# Minibinder design review: integration host factor subunit alpha

The target is bacterial integration host factor subunit alpha.

Target sequence: MAQTLTRADLAERLHAEIGLSRAESSDLVEGVLNEISAALLNGENVKLSSFGSFMLRKKGLRIGRNPKTGVEVPIQPRTVLTFRPSQLLRQHIND

Starting minibinder sequence: MSEENRRRKRELYRIFEELAIAAGQIMLEGLQAMGFSDEEIERRINAALQRIAELFERVAKQFD

Modelled complex:
């Protein structure tokens, strides 16, 4: 089942687990949603994050075989998004 | 820094990682639907990651 990113779930989790005020939690969530929206609407160049990077990779660039007929058919490649945390982020999480 | 604040920072960064991955998937789906190239999609997602990291870093400083 795909996870659905909801505003209320994120704000409640920040409030309940971290102890931010409800206002602080809402402000942080709104900031994140604004950055998602900006990525969809704009293409500004920004320095790479010190906390990591995303990489897009194609998987399944290959010819598959129908097991009943033996006929070779293309398997459509799929794009997979991989996040590679930096050493700095790993240190914060494991601190 | 207090032990509680250390725990809060650790959990905040864990939430950041989870949220970054989820946000990345949302942006990937939206940008693909708009027809952007993989190179442009990767650039936009990483730019957003930098700005989201800045938001979380400002919050993390409350626990220093």
């Amino acid at each position: 089942m795909a996870q659905t990113l909801t505003r209320a779930d994120l704000a409640e989790r920040l409030h309940a687990e971290i102890g931010l005020s409800r206002a602080e939690s809402s402000d942080l969530v709104e900031g994140v949603l604004n950055e998602i929206s900006a990525a969809l609407l704009n293409g500004e160049n920004v320095k790479l994050s010190s906390f990591g990077s995303f990489m897009l990779r194609k998987k399944g660039l290959r010819i598959g075989r129908n097991p009943k007929t033996g006929v070779e058919v293309p398997i459509q490649p799929r794009t997979v998004l991989t996040f590679r945390p930096s050493q700095l982020l790993r240190q914060h999480i494991n601190d | 820094m207090s032990e509680e604040n250390r725990r809060r920072k650790r959990e905040l960064y864990r939430i950041f990682e989870e949220l970054a991955i989820a946000a990345g998937q949302i942006m990937l789906e939206g940008l693909q639907a708009m027809g952007f190239s993989d190179e442009e999609i990767e650039r936009r997602i990483n730019a957003a990651l930098q700005r989201i990291a800045e938001l979380f870093e400002r919050v993390a400083k409350q626990f220093d």

All structures and effects on binding described here are computed predictions, not experimental measurements.

## The first half of binder helix 2

The first trial makes the replacement E42Y, and the design ranks about the same as the start. The binder's glutamate lies against target M55 and L56 and hydrogen-bonds to the L56 backbone, whereas tyrosine only grazes this strand. The contacts do not explain why that loss costs so little. The starting sequence remains the best design so far.

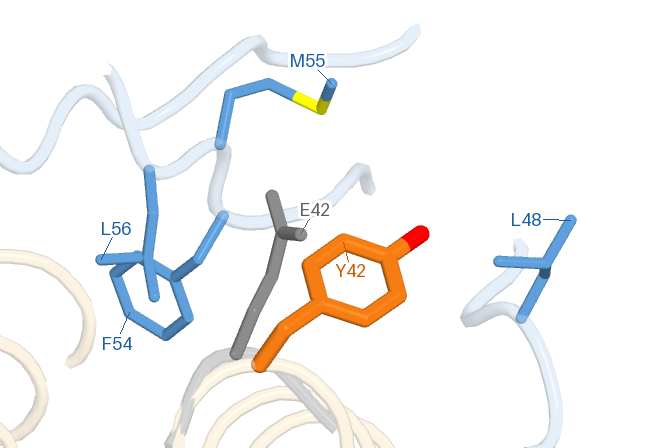
E42Y beside target L48, F54, M55 and L56, with the old side chain in gray, the new one in orange and target residues in blue. Each close-up shows one of several predicted models, with close polar atoms joined by dashes; the description keeps to bonds found in a majority of the models.

With R44P, predicted affinity falls. Arginine rests on target A39, N42 and G43 and hydrogen-bonds to the backbone of A39 and N42, while the proline cannot be placed reliably. Proline donates no hydrogen bonds and tends to disrupt helices, and either property could account for the result. The binder keeps R44.

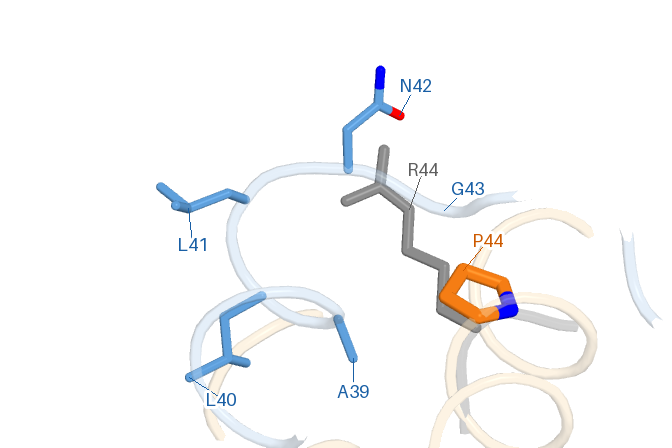
R44P with target A39, L40, L41, N42 and G43.

The replacement L49F ranks higher. Leucine contacts target S49, S53, F54 and F83; phenylalanine gives up S53, keeps the others and reaches F51 and G52. Its ring probably fits among the target's phenylalanines more fully than leucine does. Nearby, binder Q50 gains a further hydrogen bond to target S49. F49 is carried forward.

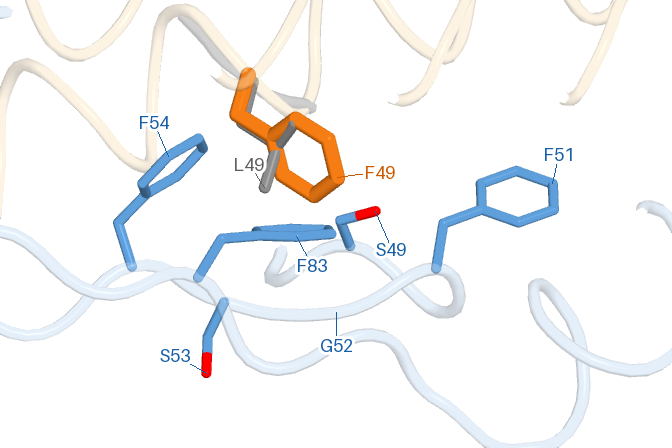
L49F among target S49, F51, G52, S53, F54 and F83.

## The target strands at F54 and L81

Making Q25L in helix 1 together with N46F in helix 2 gives a far lower predicted affinity. Binder Q25 only brushes target L81, but binder N46 sits against target F54 and hydrogen-bonds to its backbone. Neither new side chain has a well-defined position in the model. Exchanging a small backbone partner for a bulky ring is a plausible cause, although the trial does not separate the replacements. Both are dropped.

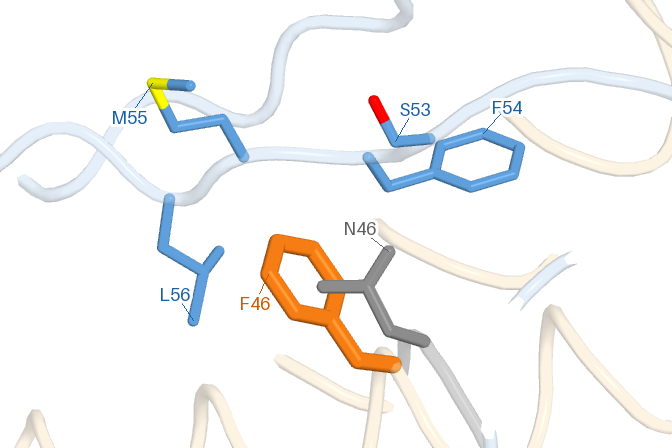
N46F beside target S53, F54, M55 and L56.

## The target helices around L10 and V29

Predicted affinity rises with L19W in helix 1. Leucine touches target L5, L10 and V32, while tryptophan keeps L10 and trades the others for L14 and V29. The broad indole may span this nonpolar surface between target helices better. Although binder E42 loses its hydrogen bond to the target L56 backbone, W19 joins F49 in the best design so far.

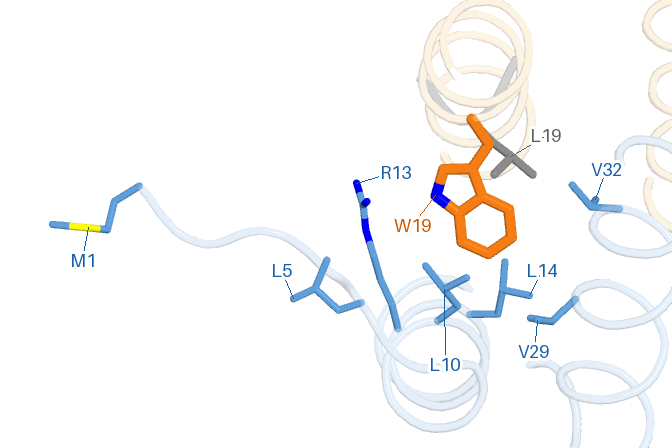
L19W with target L5, L10, L14, V29 and V32.

## The aromatic site at target F51, F54 and F83

The reversal F49L, now made with W19 present, ranks lower. Leucine recovers target S53 but loses F51 and G52, and binder Q50 loses its hydrogen bonds to target S49. The predictions thus prefer phenylalanine with either residue at binder position 19, and F49 stays.

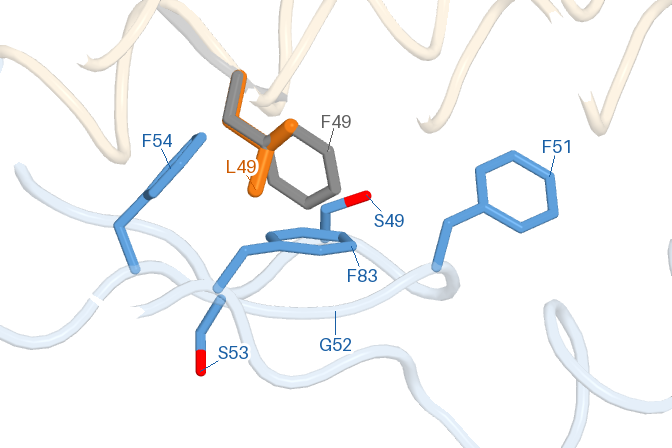
F49L among target S49, F51, G52, S53, F54 and F83.

At the same position, F49H is predicted to destabilize the complex. Histidine keeps target F54 and F83 and hydrogen-bonds to the G52 backbone, but no longer lies against S49 or F51. The new bond apparently does not compensate for putting a smaller, more polar ring in a largely nonpolar site. The replacement is not kept.

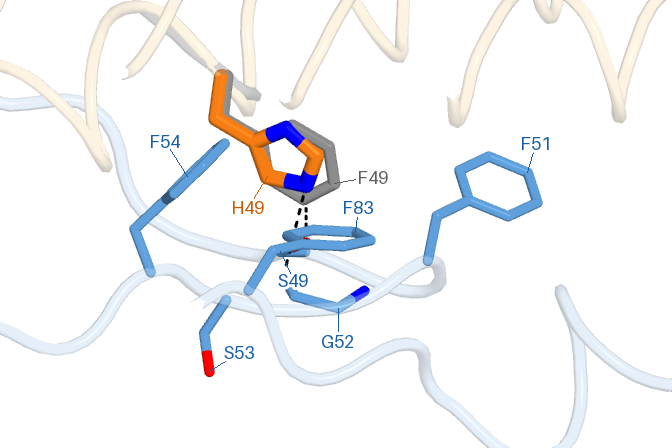
F49H with target S49, F51, G52, F54 and F83.

The next trial, F49W, ranks far lower. Where phenylalanine nestles among target F51, F54 and F83, the model finds no dependable placement for tryptophan, so overcrowding is only an inference. Together, the variants suggest a site that suits a nonpolar ring of limited size. The binder retains F49.

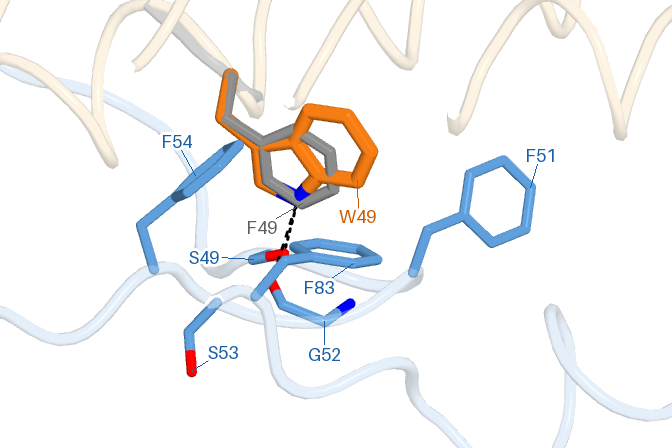
F49W beside target F51, F54 and F83 and their neighbors.

## Binder helix 1 against target F83 and L81

Predicted affinity is lower with I21H. Both side chains contact target F83, so the difference may lie in the quality of that contact: histidine brings polar atoms that are costly to shield from water. Elsewhere, binder R43 loses a hydrogen bond to the target G43 backbone, while binder E42 regains its bond to target L56. I21 is retained.

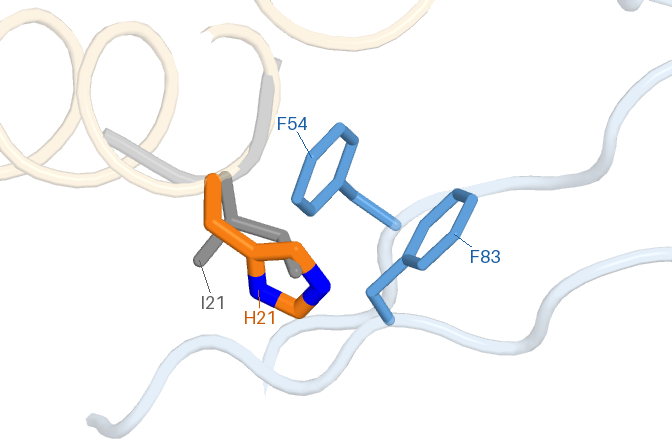
I21H beside target F54 and F83.

The replacement Q25F leaves predicted affinity essentially unchanged. Glutamine only skims target L81, whereas phenylalanine settles against it, as does binder L28. Added nonpolar contact therefore need not improve a design. The tolerance here also hints that N46F is the more damaging partner in the earlier pairing with Q25L, without proving it. The binder keeps Q25.

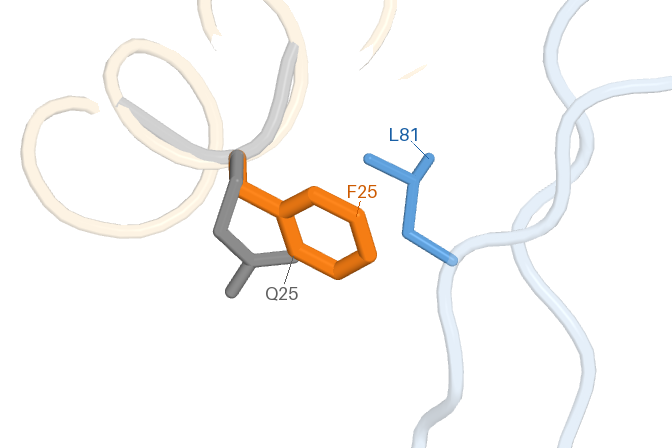
Q25F next to target L81.

## The target loop from V46 to F51

Together, A47G and Q50N in helix 2 are predicted to stabilize the complex. Binder position 47 makes only glancing contact with target V46 before and after. Glutamine at position 50 contacts target V46 and S49 and hydrogen-bonds to S49; the shorter asparagine lies along target K47, L48 and S49 and bonds to the K47 backbone. Binder L12 also gains contact with target I18.

Asparagine may match the loop better, and glycine may give it room despite usually weakening a helix, but neither can be credited alone. Both are carried forward.

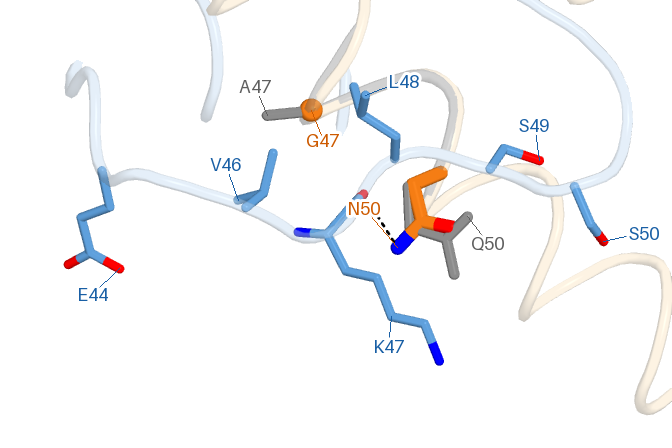
Q50N and A47G with target E44, V46, K47, L48, S49 and S50.

Combining R7H in helix 1 with A53W in helix 2 makes predicted affinity fall sharply. Histidine loses the arginine's hydrogen bond to the target E17 backbone and finds no lasting partner. Tryptophan keeps the alanine's contact with target F51 and adds S50, L88 and L89. However, binder Y13 loses target F51, and binder E17 loses target L89. The large ring may displace its neighbors, though its effect cannot be separated from that of R7H. Neither is kept.

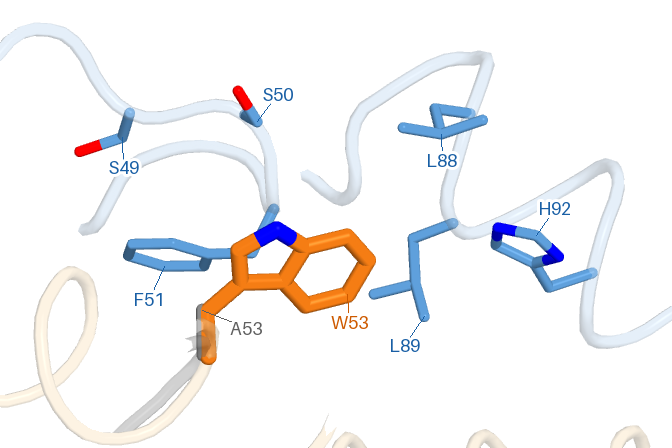
A53W among target S49, S50, F51, L88, L89 and H92.

## The target strands and the helix bearing L89 and I93

With I45W in helix 2, the design ranks far lower. Tryptophan meets the same target residues as isoleucine, F54 and L81, and binder A20 and I21 even gain contact with target F54. These contacts do not explain the drop, though strain from fitting a much larger side chain is possible. I45 stays.

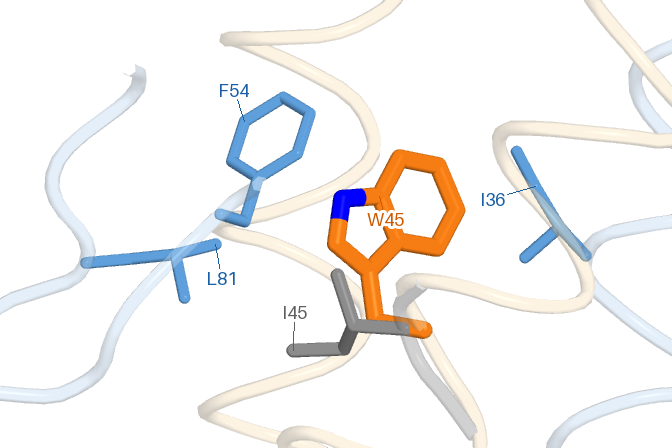
I45W with target I36, F54 and L81.

Shortening a helix 1 side chain through E17D lowers predicted affinity. Glutamate reaches target F83, L89 and I93, while aspartate reaches only L89 and I93. Since the charge is the same, the glutamate's extra methylene probably matters for covering this nonpolar patch. The binder retains E17.

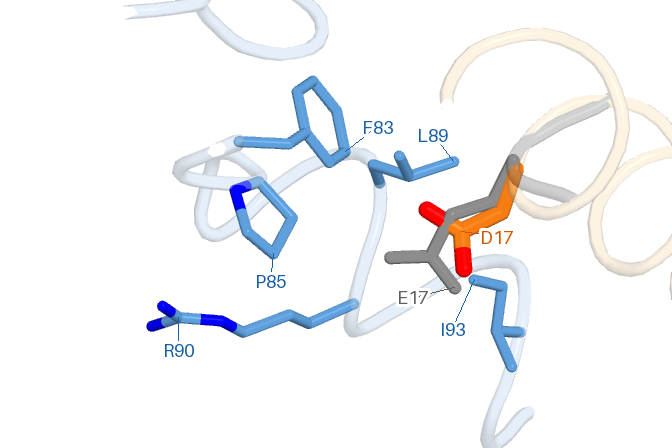
E17D beside target F83, P85, L89, R90 and I93.

## Charged and nonpolar contacts along both binder helices

A trial combining R6L and E18K in helix 1 with I41E and E57Y in helix 2 is predicted to destabilize the complex greatly. Binder R6 and E18 form salt bridges with target D95 and R13, respectively, and neither successor holds a consistent contact. Lysine also puts a positive charge where target R13 could repel it. I41E still touches target L56 but sets a carboxylate against a nonpolar side chain, and E57Y loosens the contact with target F51. Any of these could contribute, and all are discarded.

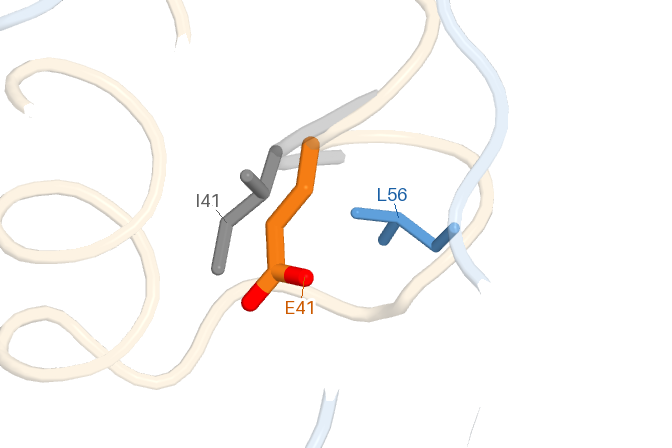
I41E next to target L56.

## The target helices around I18 and I36

The combination of L12W, A23I and G30A in helix 1 with A53S in helix 2 ranks higher. Binder L12 contacts only target I18, whereas tryptophan spreads across L14, I18, L20 and L28. I23 offers a larger nonpolar side chain to target I36, which the alanine already touches. A30, like the glycine, hardly meets target L40, but may steady its own helix. Binder S53 keeps the contact with target F51 and adds a hydrogen bond to target S49.

The gain comes even though binder R7 loses its bond to the target E17 backbone and binder V59 loses target L28. The tryptophan's wider coverage is a plausible contributor, but no replacement is isolated. All four enter the best design so far.

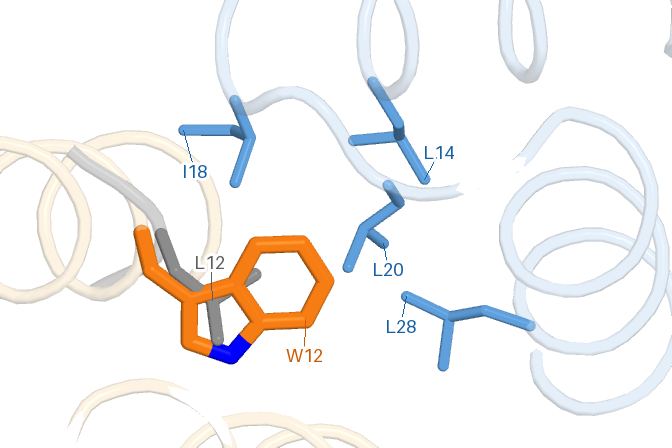
L12W among target L14, I18, L20 and L28.

Predicted affinity falls when I23V in helix 1 is paired with F63V near the end of helix 2. V23 still meets target I36, but V63 loses the phenylalanine's contact with target I18 and only grazes L20. Binder W12 also loses target L14, binder M27 loses target I36, and the salt bridge from binder R6 to target D95 disappears. The smaller side chains may loosen the fit, with the share of each unknown. Neither is adopted.

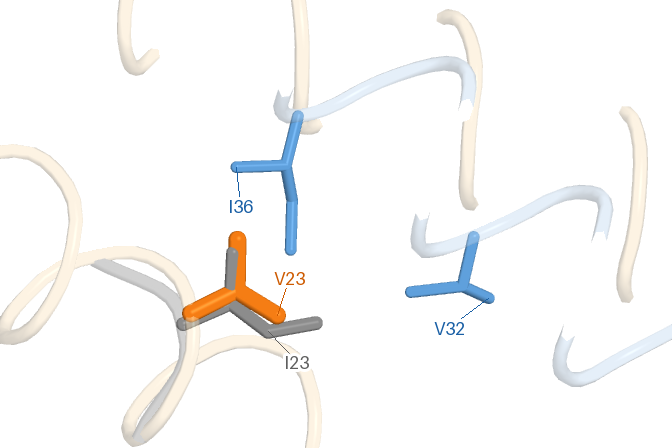
I23V beside target V32 and I36.

## The interface as a whole

The overall best design carries L12W, L19W, A23I, G30A, A47G, L49F, Q50N and A53S. It ranks far higher than the start, and its interface is predicted with confidence.

Final minibinder sequence: MSEENRRRKREWYRIFEEWAIAIGQIMLEALQAMGFSDEEIERRINGAFNRISELFERVAKQFD

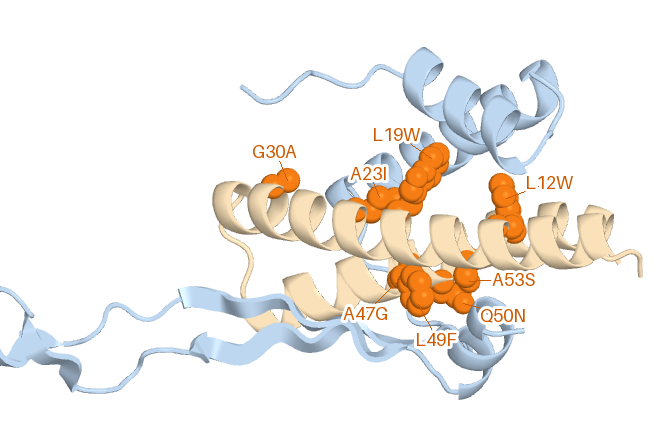
The final complex, with the target in pale blue, the binder in pale orange and side chains that differ from the start as orange spheres.

The predictions favor a binder that covers the target's nonpolar surfaces with side chains sized to each site. On the target's helical face, that means large aromatics: binder W19 against target L10, L14 and V29, and, with support only from combined replacements, binder W12 and F63 around target I18. Aliphatic side chains such as binder I23 and M27 cover target I36.

Around target F51, F54, L81 and F83, the preferences appear narrower. Phenylalanine at binder position 49 outranks leucine, histidine and tryptophan. Isoleucine is favored over histidine at binder position 21 and over tryptophan at 45, and glutamate over aspartate at 17.

Along the target's loop and strand edge, the favored design uses compact residues, binder N46, G47, N50 and S53, although none is tested alone. It also keeps binder R44 for hydrogen bonding to the target backbone, and binder R6 and E18 opposite target D95 and R13. Binder positions 25 and 42 accept the aromatics tried without predicted benefit.

The predictions argue against tryptophan at binder positions 45 and 49, histidine against the target's phenylalanines, and proline at binder position 44. Less certainly, they disfavor bulky rings at binder positions 46 and 53, a charge at 41, and replacements that give up the salt bridges.